Student: The target is a DUF3572 domain-containing protein from Devosiaceae.

Target sequence: MRDRVDTQELLAVGDACLSWLAADVNELERFMALAGYSPQRLRESVGTRALAEGLVDYFGRHEALLLAMCANAGLDVNRVMRLWHGLNPQS

Starting antibody Fv, heavy and light chains: VH: QITLKESGPTLVKPTQTLTLTCSFSGFSFSTKNLQVGWIRQPPGKALEWLALIIGILGFSHTTSLKTRLTISKDTSKNQVVLTMTNMDPVDTATYYCARVRFRRPSSSMSLDIWGQGTTVTVSS VL: ELVLTQPPSVSAAPGQKVTISCSGSSSNIVNGIDSWYQQLPGTAPKLLIYDSNKRPSGIPDRFSGSKSGTSATLGITGLQTGDEADYYCGTRILRSFSVVFGGGTELTVL

Predicted structure:
């Protein structure tokens, strides 16, 4: 776990990402396939930090999706990118 | 126009398993993006959320009912099935299925289409 | 545990305005209290308000919603006898796919 990422903020952004995907099952299923979530694993992971990390990473790697979600959820895209960078620091 | 309708037994004995079916009909769009929730209402009491299905993913509530509830979808029949084990007289209620909308501007959930409900009595 | 508290009953005369409050107990609410449902006697609930202040097609503008913090208000103007019903607020629980409803408010039009 990377300690430089605010857990409360990460969970909030992850929840917005999850809500966005839940509105279109095709997009949710694509996330599951790419992130390696089975139906059972996803169900068990809802509300966890691990899922929020996976969601933020997924959106951070897909610019068009990130921009659409941020615009609709009223989120600052720069704020989400700072979370993503905190999860994926350059070595 | 999508219509939802609940079906199942109207009388169940204590300890038995209740199986309810929510059937959908309407326009010819694919039902894979049709999210369905189950809600119950005991006589004269408030609405109580039970479970949600998103695509084929079932989510039972995190309350004391979690271990008793299973929700699944039969896409070939355009049906959602709720199973509730170990029924007790306190589970006597009207059971509703409803379409759940995840609202994209706000990330909220709302139930914008409801079935008419089916009343289940649990009595010996 | 998130609890949504509503007054058990309210009443007003035809033509008047009434408000129904809904108070949340914590910050477990995603976007504040965001939905209202009308349940006419003997019928299924019907969505009146979503996203705190928006009406589905077919809901007249004499029904209105507002929110402040973890509280919300349903307003009904030009009351009609056909508005006698139970009214429920509802919201999504933060970080879950669960909904919580208020205890309901019985509106009597006298």

All structures here are predicted, and every shift in binding is computed from them rather than measured.

With each chain numbered sequentially, the first candidate is heavy Gly55→Arg, in CDR-H2. What happens?

Tutor: The glycine only grazes target Val25. Replacing it is predicted to be very harmful, and the model cannot place the antibody reliably, so there are no new contacts to interpret. Arginine may be too bulky here, or the loop may need glycine's backbone freedom. The start remains the running best.

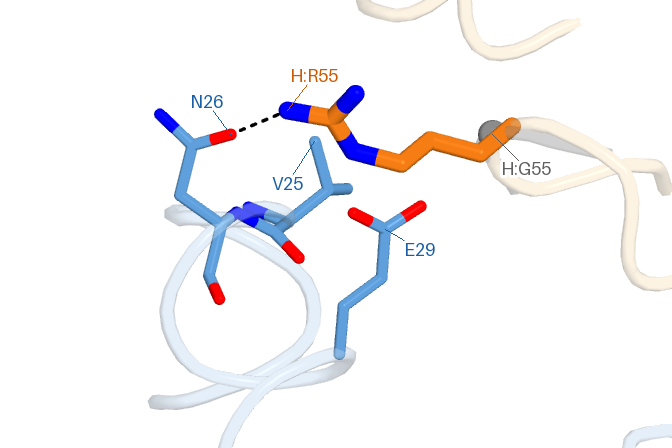
Heavy Gly55→Arg near target Val25, Asn26 and Glu29, with the old residue gray, the new one orange and the target's residues blue. These views use one predicted model apiece and draw its polar contacts as dashes; only those that persist from model to model count as bonds in the text.

Student: What about heavy Phe102→Trp, in CDR-H3?

Tutor: The phenylalanine rests against target Ala22 and Ala23. This is a large predicted gain, and the candidate becomes the running best. Tryptophan keeps both alanines and reaches target Ser19, a helical turn away. Small side chains leave this stretch of helix open, and the broader ring probably covers it better. Elsewhere, light Arg95 gains a backbone-to-backbone hydrogen bond with target Gly47, while light Phe97 loses contact with target Ala22.

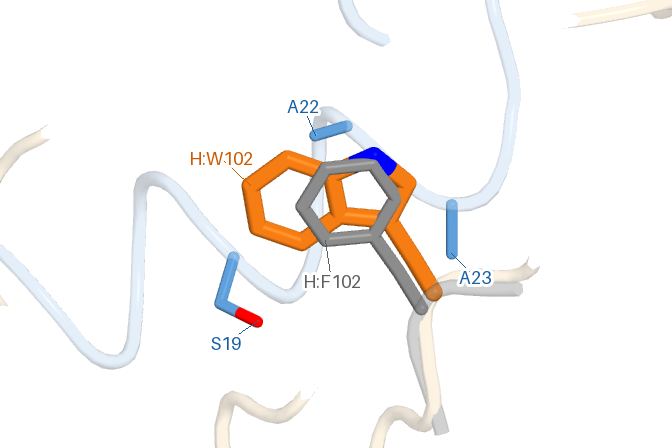
Heavy Phe102→Trp beside target Ser19, Ala22 and Ala23.

Student: How does light Phe97→Ser fare, in CDR-L3?

Tutor: That ring lies against target Leu18 and Val46, both hydrophobic. The candidate ranks far lower, so phenylalanine stays. No dependable binding arrangement emerges, but a plausible explanation is that small, polar serine is a poor cover for this greasy patch.

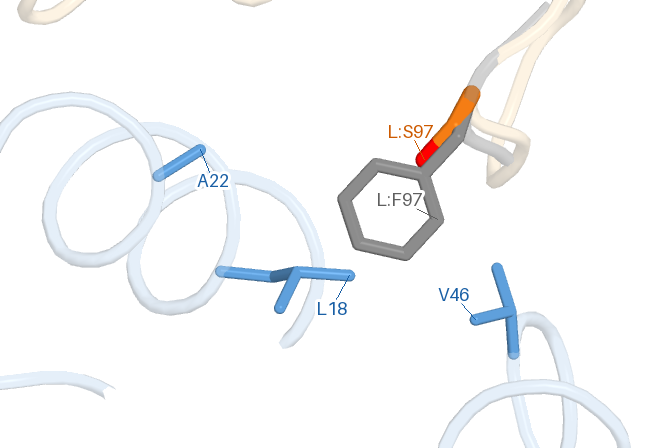
Light Phe97→Ser with target Leu18, Ala22 and Val46.

Student: And light Leu94→His, in the same loop?

Tutor: The leucine just brushes target Asp15. The change is predicted to be harmless, without a gain, and is not carried forward. Histidine meets Asp15 just as faintly, probably too little for its polar ring to matter. Heavy Pro105 also settles against target Asn72, with no evident benefit.

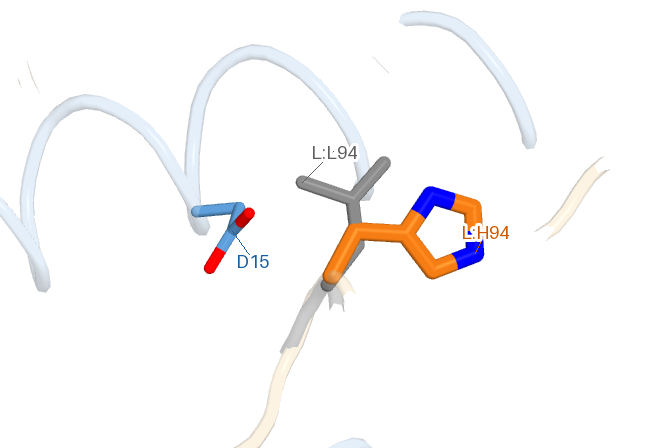
Light Leu94→His next to target Asp15.

Student: What does heavy Asn33→Gln do in CDR-H1?

Tutor: The asparagine hydrogen-bonds to the backbone of target Val25. The change is predicted to be helpful and joins heavy Trp102 in the running best. Glutamine keeps that bond, rests against Val25 and adds a hydrogen bond to target Asp24. It carries the same amide on a side chain one carbon longer, and that reach likely lets it serve both partners.

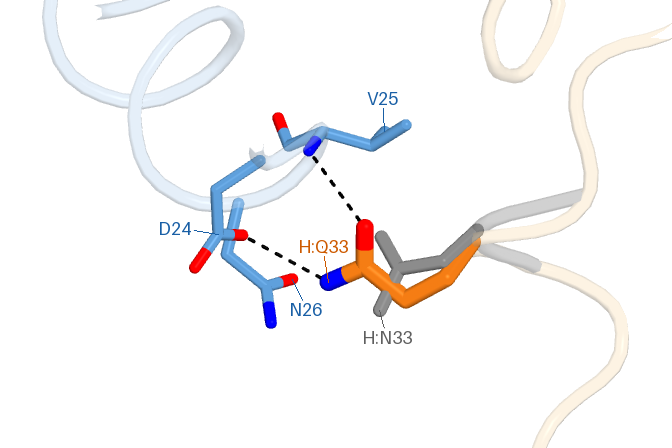
Heavy Asn33→Gln alongside target Asp24, Val25 and Asn26.

Student: How about heavy Pro105→Ser, in CDR-H3?

Tutor: The proline makes only glancing contact with target Asn72 and Ala73. This candidate ranks higher and becomes the running best. Serine touches the same pair just as lightly, so the contacts don't explain the result. Removing proline's rigid ring might let the loop settle more comfortably.

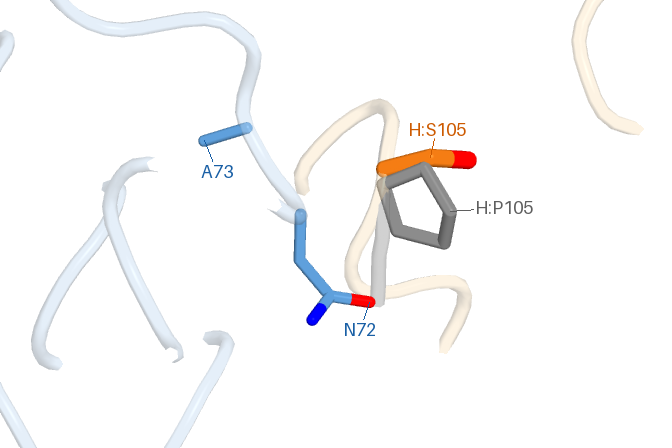
Heavy Pro105→Ser near target Asn72 and Ala73.

Student: What if the change is light Leu94→Lys?

Tutor: The leucine still sits at the fringe of target Asp15. The candidate ranks about level with the running best, and leucine stays. Despite its opposite charge, lysine only skims the aspartate and forms no salt bridge. Being near an acid is apparently not enough without the geometry to pair with it.

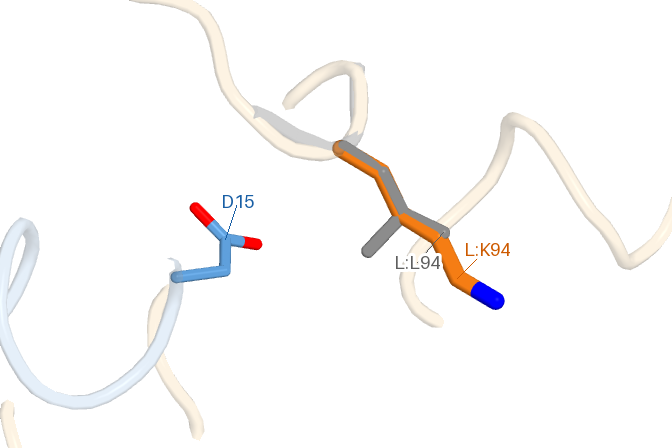
Light Leu94→Lys beside target Asp15.

Student: And heavy Gln33→Tyr?

Tutor: The glutamine hydrogen-bonds to target Asp24 and the backbone of Val25. The result is a predicted loss, so glutamine is kept. Tyrosine lies against target Val25 and Asn26 and hydrogen-bonds to Asn26, while heavy Ile54 gains contact with Val25. These additions seem not to repay the two hydrogen bonds given up.

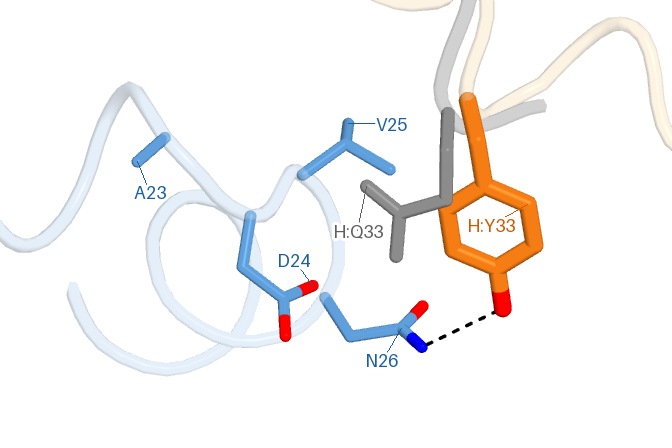
Heavy Gln33→Tyr with target Ala23, Asp24, Val25 and Asn26.

Student: What comes of light Phe97→Val?

Tutor: The phenylalanine covers target Leu18 and Val46. Valine is predicted to be harmless, though it is not adopted. It scarcely reaches Val46, but heavy Trp102 picks up target Leu18 and a hydrogen bond to Ser19 while releasing Ala23, and heavy Ser105 meets target Asn72. Given serine's poor showing at light 97, a smaller residue may be acceptable there if it stays hydrophobic and its neighbors compensate.

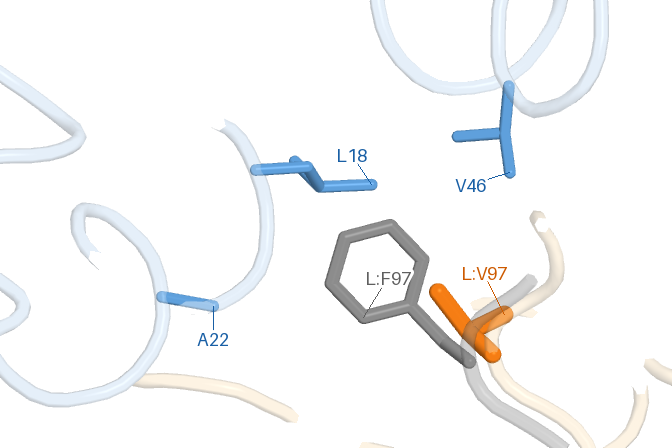
Light Phe97→Val near target Leu18, Ala22 and Val46.

Student: How does heavy Arg104→Asn turn out, in CDR-H3?

Tutor: The arginine lies along target Trp20 and Ala23 and hydrogen-bonds to the backbone of Trp20. This is a large predicted loss, and arginine stays. Asparagine still touches both residues, but its hydrogen bond goes to target Asn72 instead. The short amide probably cannot reach the backbone site, and losing the positive charge may also matter.

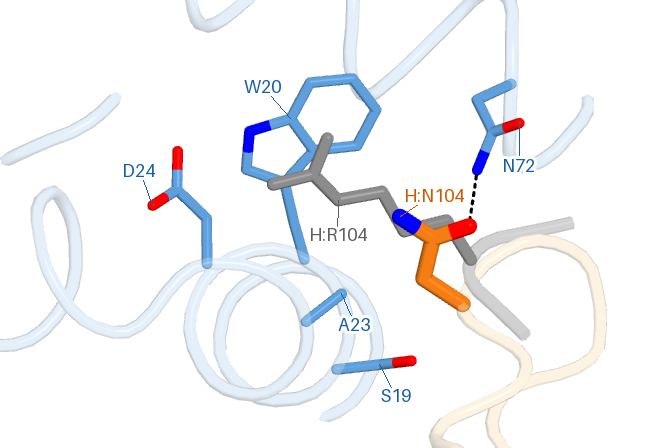
Heavy Arg104→Asn among target Ser19, Trp20, Ala23, Asp24 and Asn72.

Student: And heavy Arg104→Ile?

Tutor: The comparison is again with arginine on target Trp20 and Ala23. Isoleucine ranks lower, though less severely than asparagine, and is dropped. It contacts target Trp20, Ala23 and Asn72, but its side chain cannot hydrogen-bond, and the link between light Arg95 and target Gly47 disappears too. Hydrophobic contact may soften the loss, yet both replacements lack the bond to Trp20's backbone, which suggests that bond is valuable.

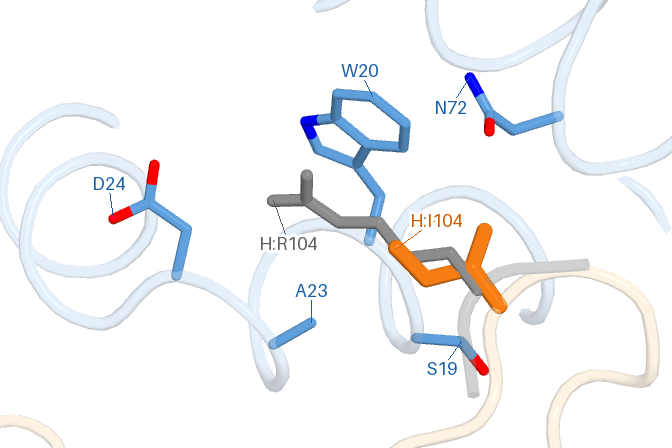
Heavy Arg104→Ile among target Ser19, Trp20, Ala23, Asp24 and Asn72.

Student: What about light Leu94→Asn?

Tutor: Leucine has only its marginal contact with target Asp15. The prediction is essentially unchanged, and the running best stands. Asparagine is equally peripheral. With histidine, lysine and asparagine all ranking like leucine, this side chain appears to contribute little to the interface.

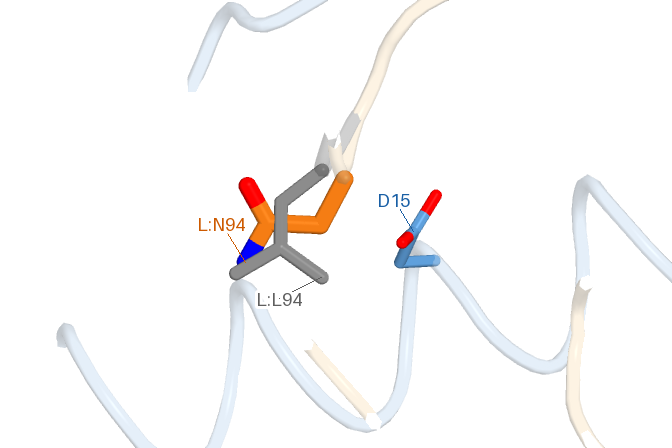
Light Leu94→Asn next to target Asp15.

Student: Heavy Arg103→Asp reverses a charge in CDR-H3. What follows?

Tutor: This arginine has no consistent contact with the target. The reversal is predicted to be harmless, but is not kept. Aspartate finds no steady partner either, although heavy Phe59 gains contact with target Val46 and heavy Ser107 hydrogen-bonds to target Ser19. Unlike its neighbors at heavy 102 and 104, this side chain probably points away from the binding surface.

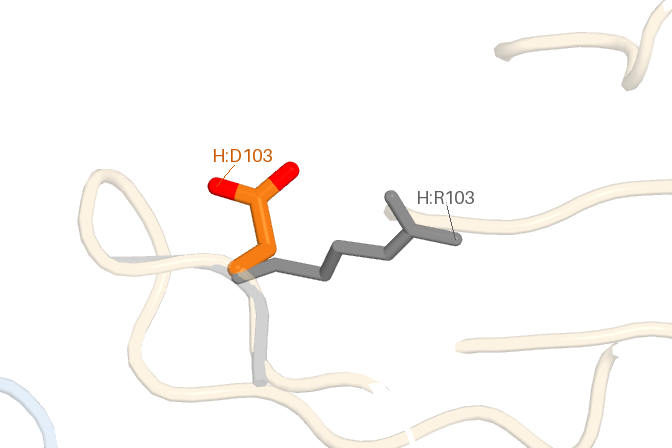
Heavy Arg103→Asp, with no target residue near enough to be drawn.

Student: How does light Ser96→Leu do, in CDR-L3?

Tutor: The serine lightly touches target Val46. The change is predicted to be very harmful, so serine remains. Leucine makes fuller contact with Val46, which looks chemically sensible, so the contacts don't account for the loss. Its bulk might disturb the loop between light Arg95 and Phe97, which both engage the target.

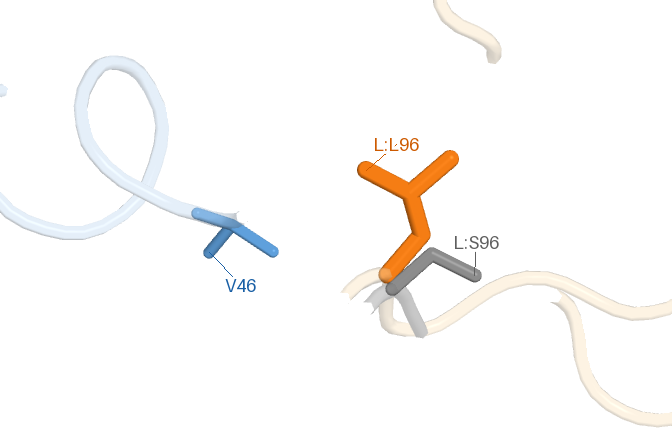
Light Ser96→Leu beside target Val46.

Student: What happens with heavy Trp102→Phe, restoring the starting residue?

Tutor: The tryptophan spans target Ser19, Ala22 and Ala23. Going back is a predicted loss, and tryptophan is retained. Phenylalanine reaches only the alanines. Light Phe97 regains target Ala22, but backbone hydrogen bonds vanish between heavy Gly58 and target Arg43 and between light Arg95 and target Gly47. The larger ring thus seems both to cover more helix and to help seat the other loops.

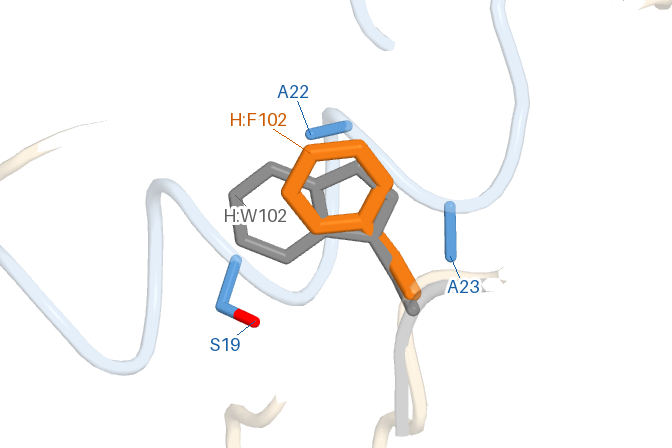
Heavy Trp102→Phe with target Ser19, Ala22 and Ala23.

Student: And heavy Gln33→Phe?

Tutor: Glutamine holds target Asp24 and the Val25 backbone through hydrogen bonds. The candidate ranks lower and is set aside. Phenylalanine leans on target Val25 and Asn26 but makes neither bond. As with tyrosine, the likely lesson is that aromatic contact cannot replace a well-placed amide here.

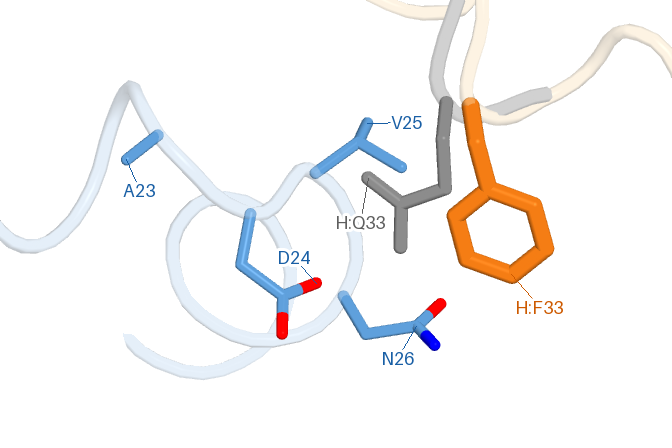
Heavy Gln33→Phe alongside target Ala23, Asp24, Val25 and Asn26.

Student: What about heavy Gly58→Phe, in CDR-H2?

Tutor: The glycine's backbone hydrogen-bonds to target Arg43. The candidate ranks about the same, so glycine stays. Phenylalanine loses that bond and only brushes Arg43, while heavy Phe59 gains contact with target Val46. The two effects may roughly cancel.

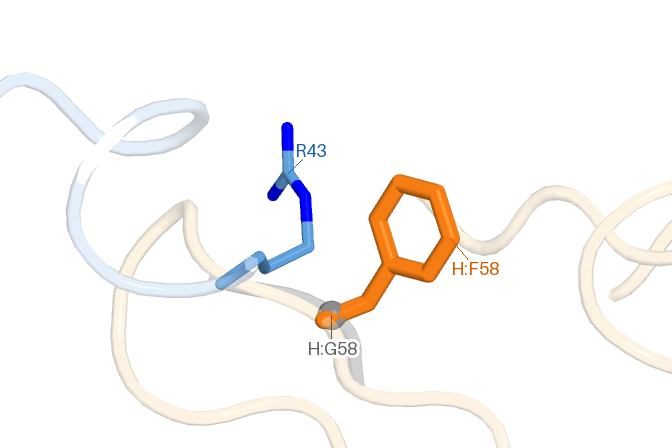
Heavy Gly58→Phe near target Arg43.

Student: Which design ranks highest overall?

Tutor: The one carrying heavy Asn33→Gln, Phe102→Trp and Pro105→Ser, with the light chain unchanged. It ranks far higher than the start, and its interface is predicted with confidence.

Final sequence: VH: QITLKESGPTLVKPTQTLTLTCSFSGFSFSTKQLQVGWIRQPPGKALEWLALIIGILGFSHTTSLKTRLTISKDTSKNQVVLTMTNMDPVDTATYYCARVRWRRSSSSMSLDIWGQGTTVTVSS VL: ELVLTQPPSVSAAPGQKVTISCSGSSSNIVNGIDSWYQQLPGTAPKLLIYDSNKRPSGIPDRFSGSKSGTSATLGITGLQTGDEADYYCGTRILRSFSVVFGGGTELTVL

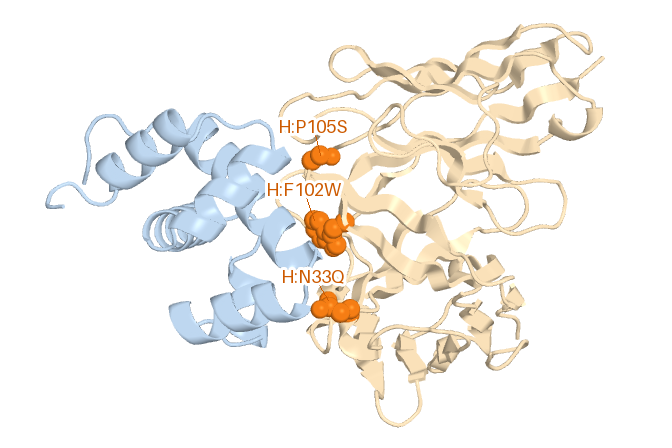
The whole final complex, with the target pale blue, the binder pale orange and the side chains that differ from the start as orange spheres.

Student: So what does this target want from a binder?

Tutor: The predictions favor close coverage of the target from Ser19 to Val25, secured by hydrogen bonds to its backbone. That means a broad tryptophan ring at heavy 102, arginine at heavy 104 to reach the backbone of target Trp20, and glutamine at heavy 33 to link target Asp24 and Val25. They also favor serine over proline at heavy 105, for unclear reasons, and a hydrophobic residue at light 97, facing target Leu18 and Val46.

Other modelled contacts complete the interface, though no candidate tests their side chains. Heavy Lys32 and light Arg92 form salt bridges with target Glu29 and Asp15 respectively, and heavy Gln35 bonds to the backbone of target Ala22. Heavy Leu57 covers target Met32 and Pro39, heavy Phe59 meets target Arg43, and light Arg95 lies along target Leu11 and Asp15.

Light 94, heavy 103 and heavy 58 tolerate the changes tried without a predicted gain. The predictions argue against arginine at heavy 55 and leucine at light 96, where small residues rank far higher, and against serine at light 97. They also disfavor aromatic rings at heavy 33 and shorter side chains at heavy 104, which add contacts but give up hydrogen bonds to the target's backbone.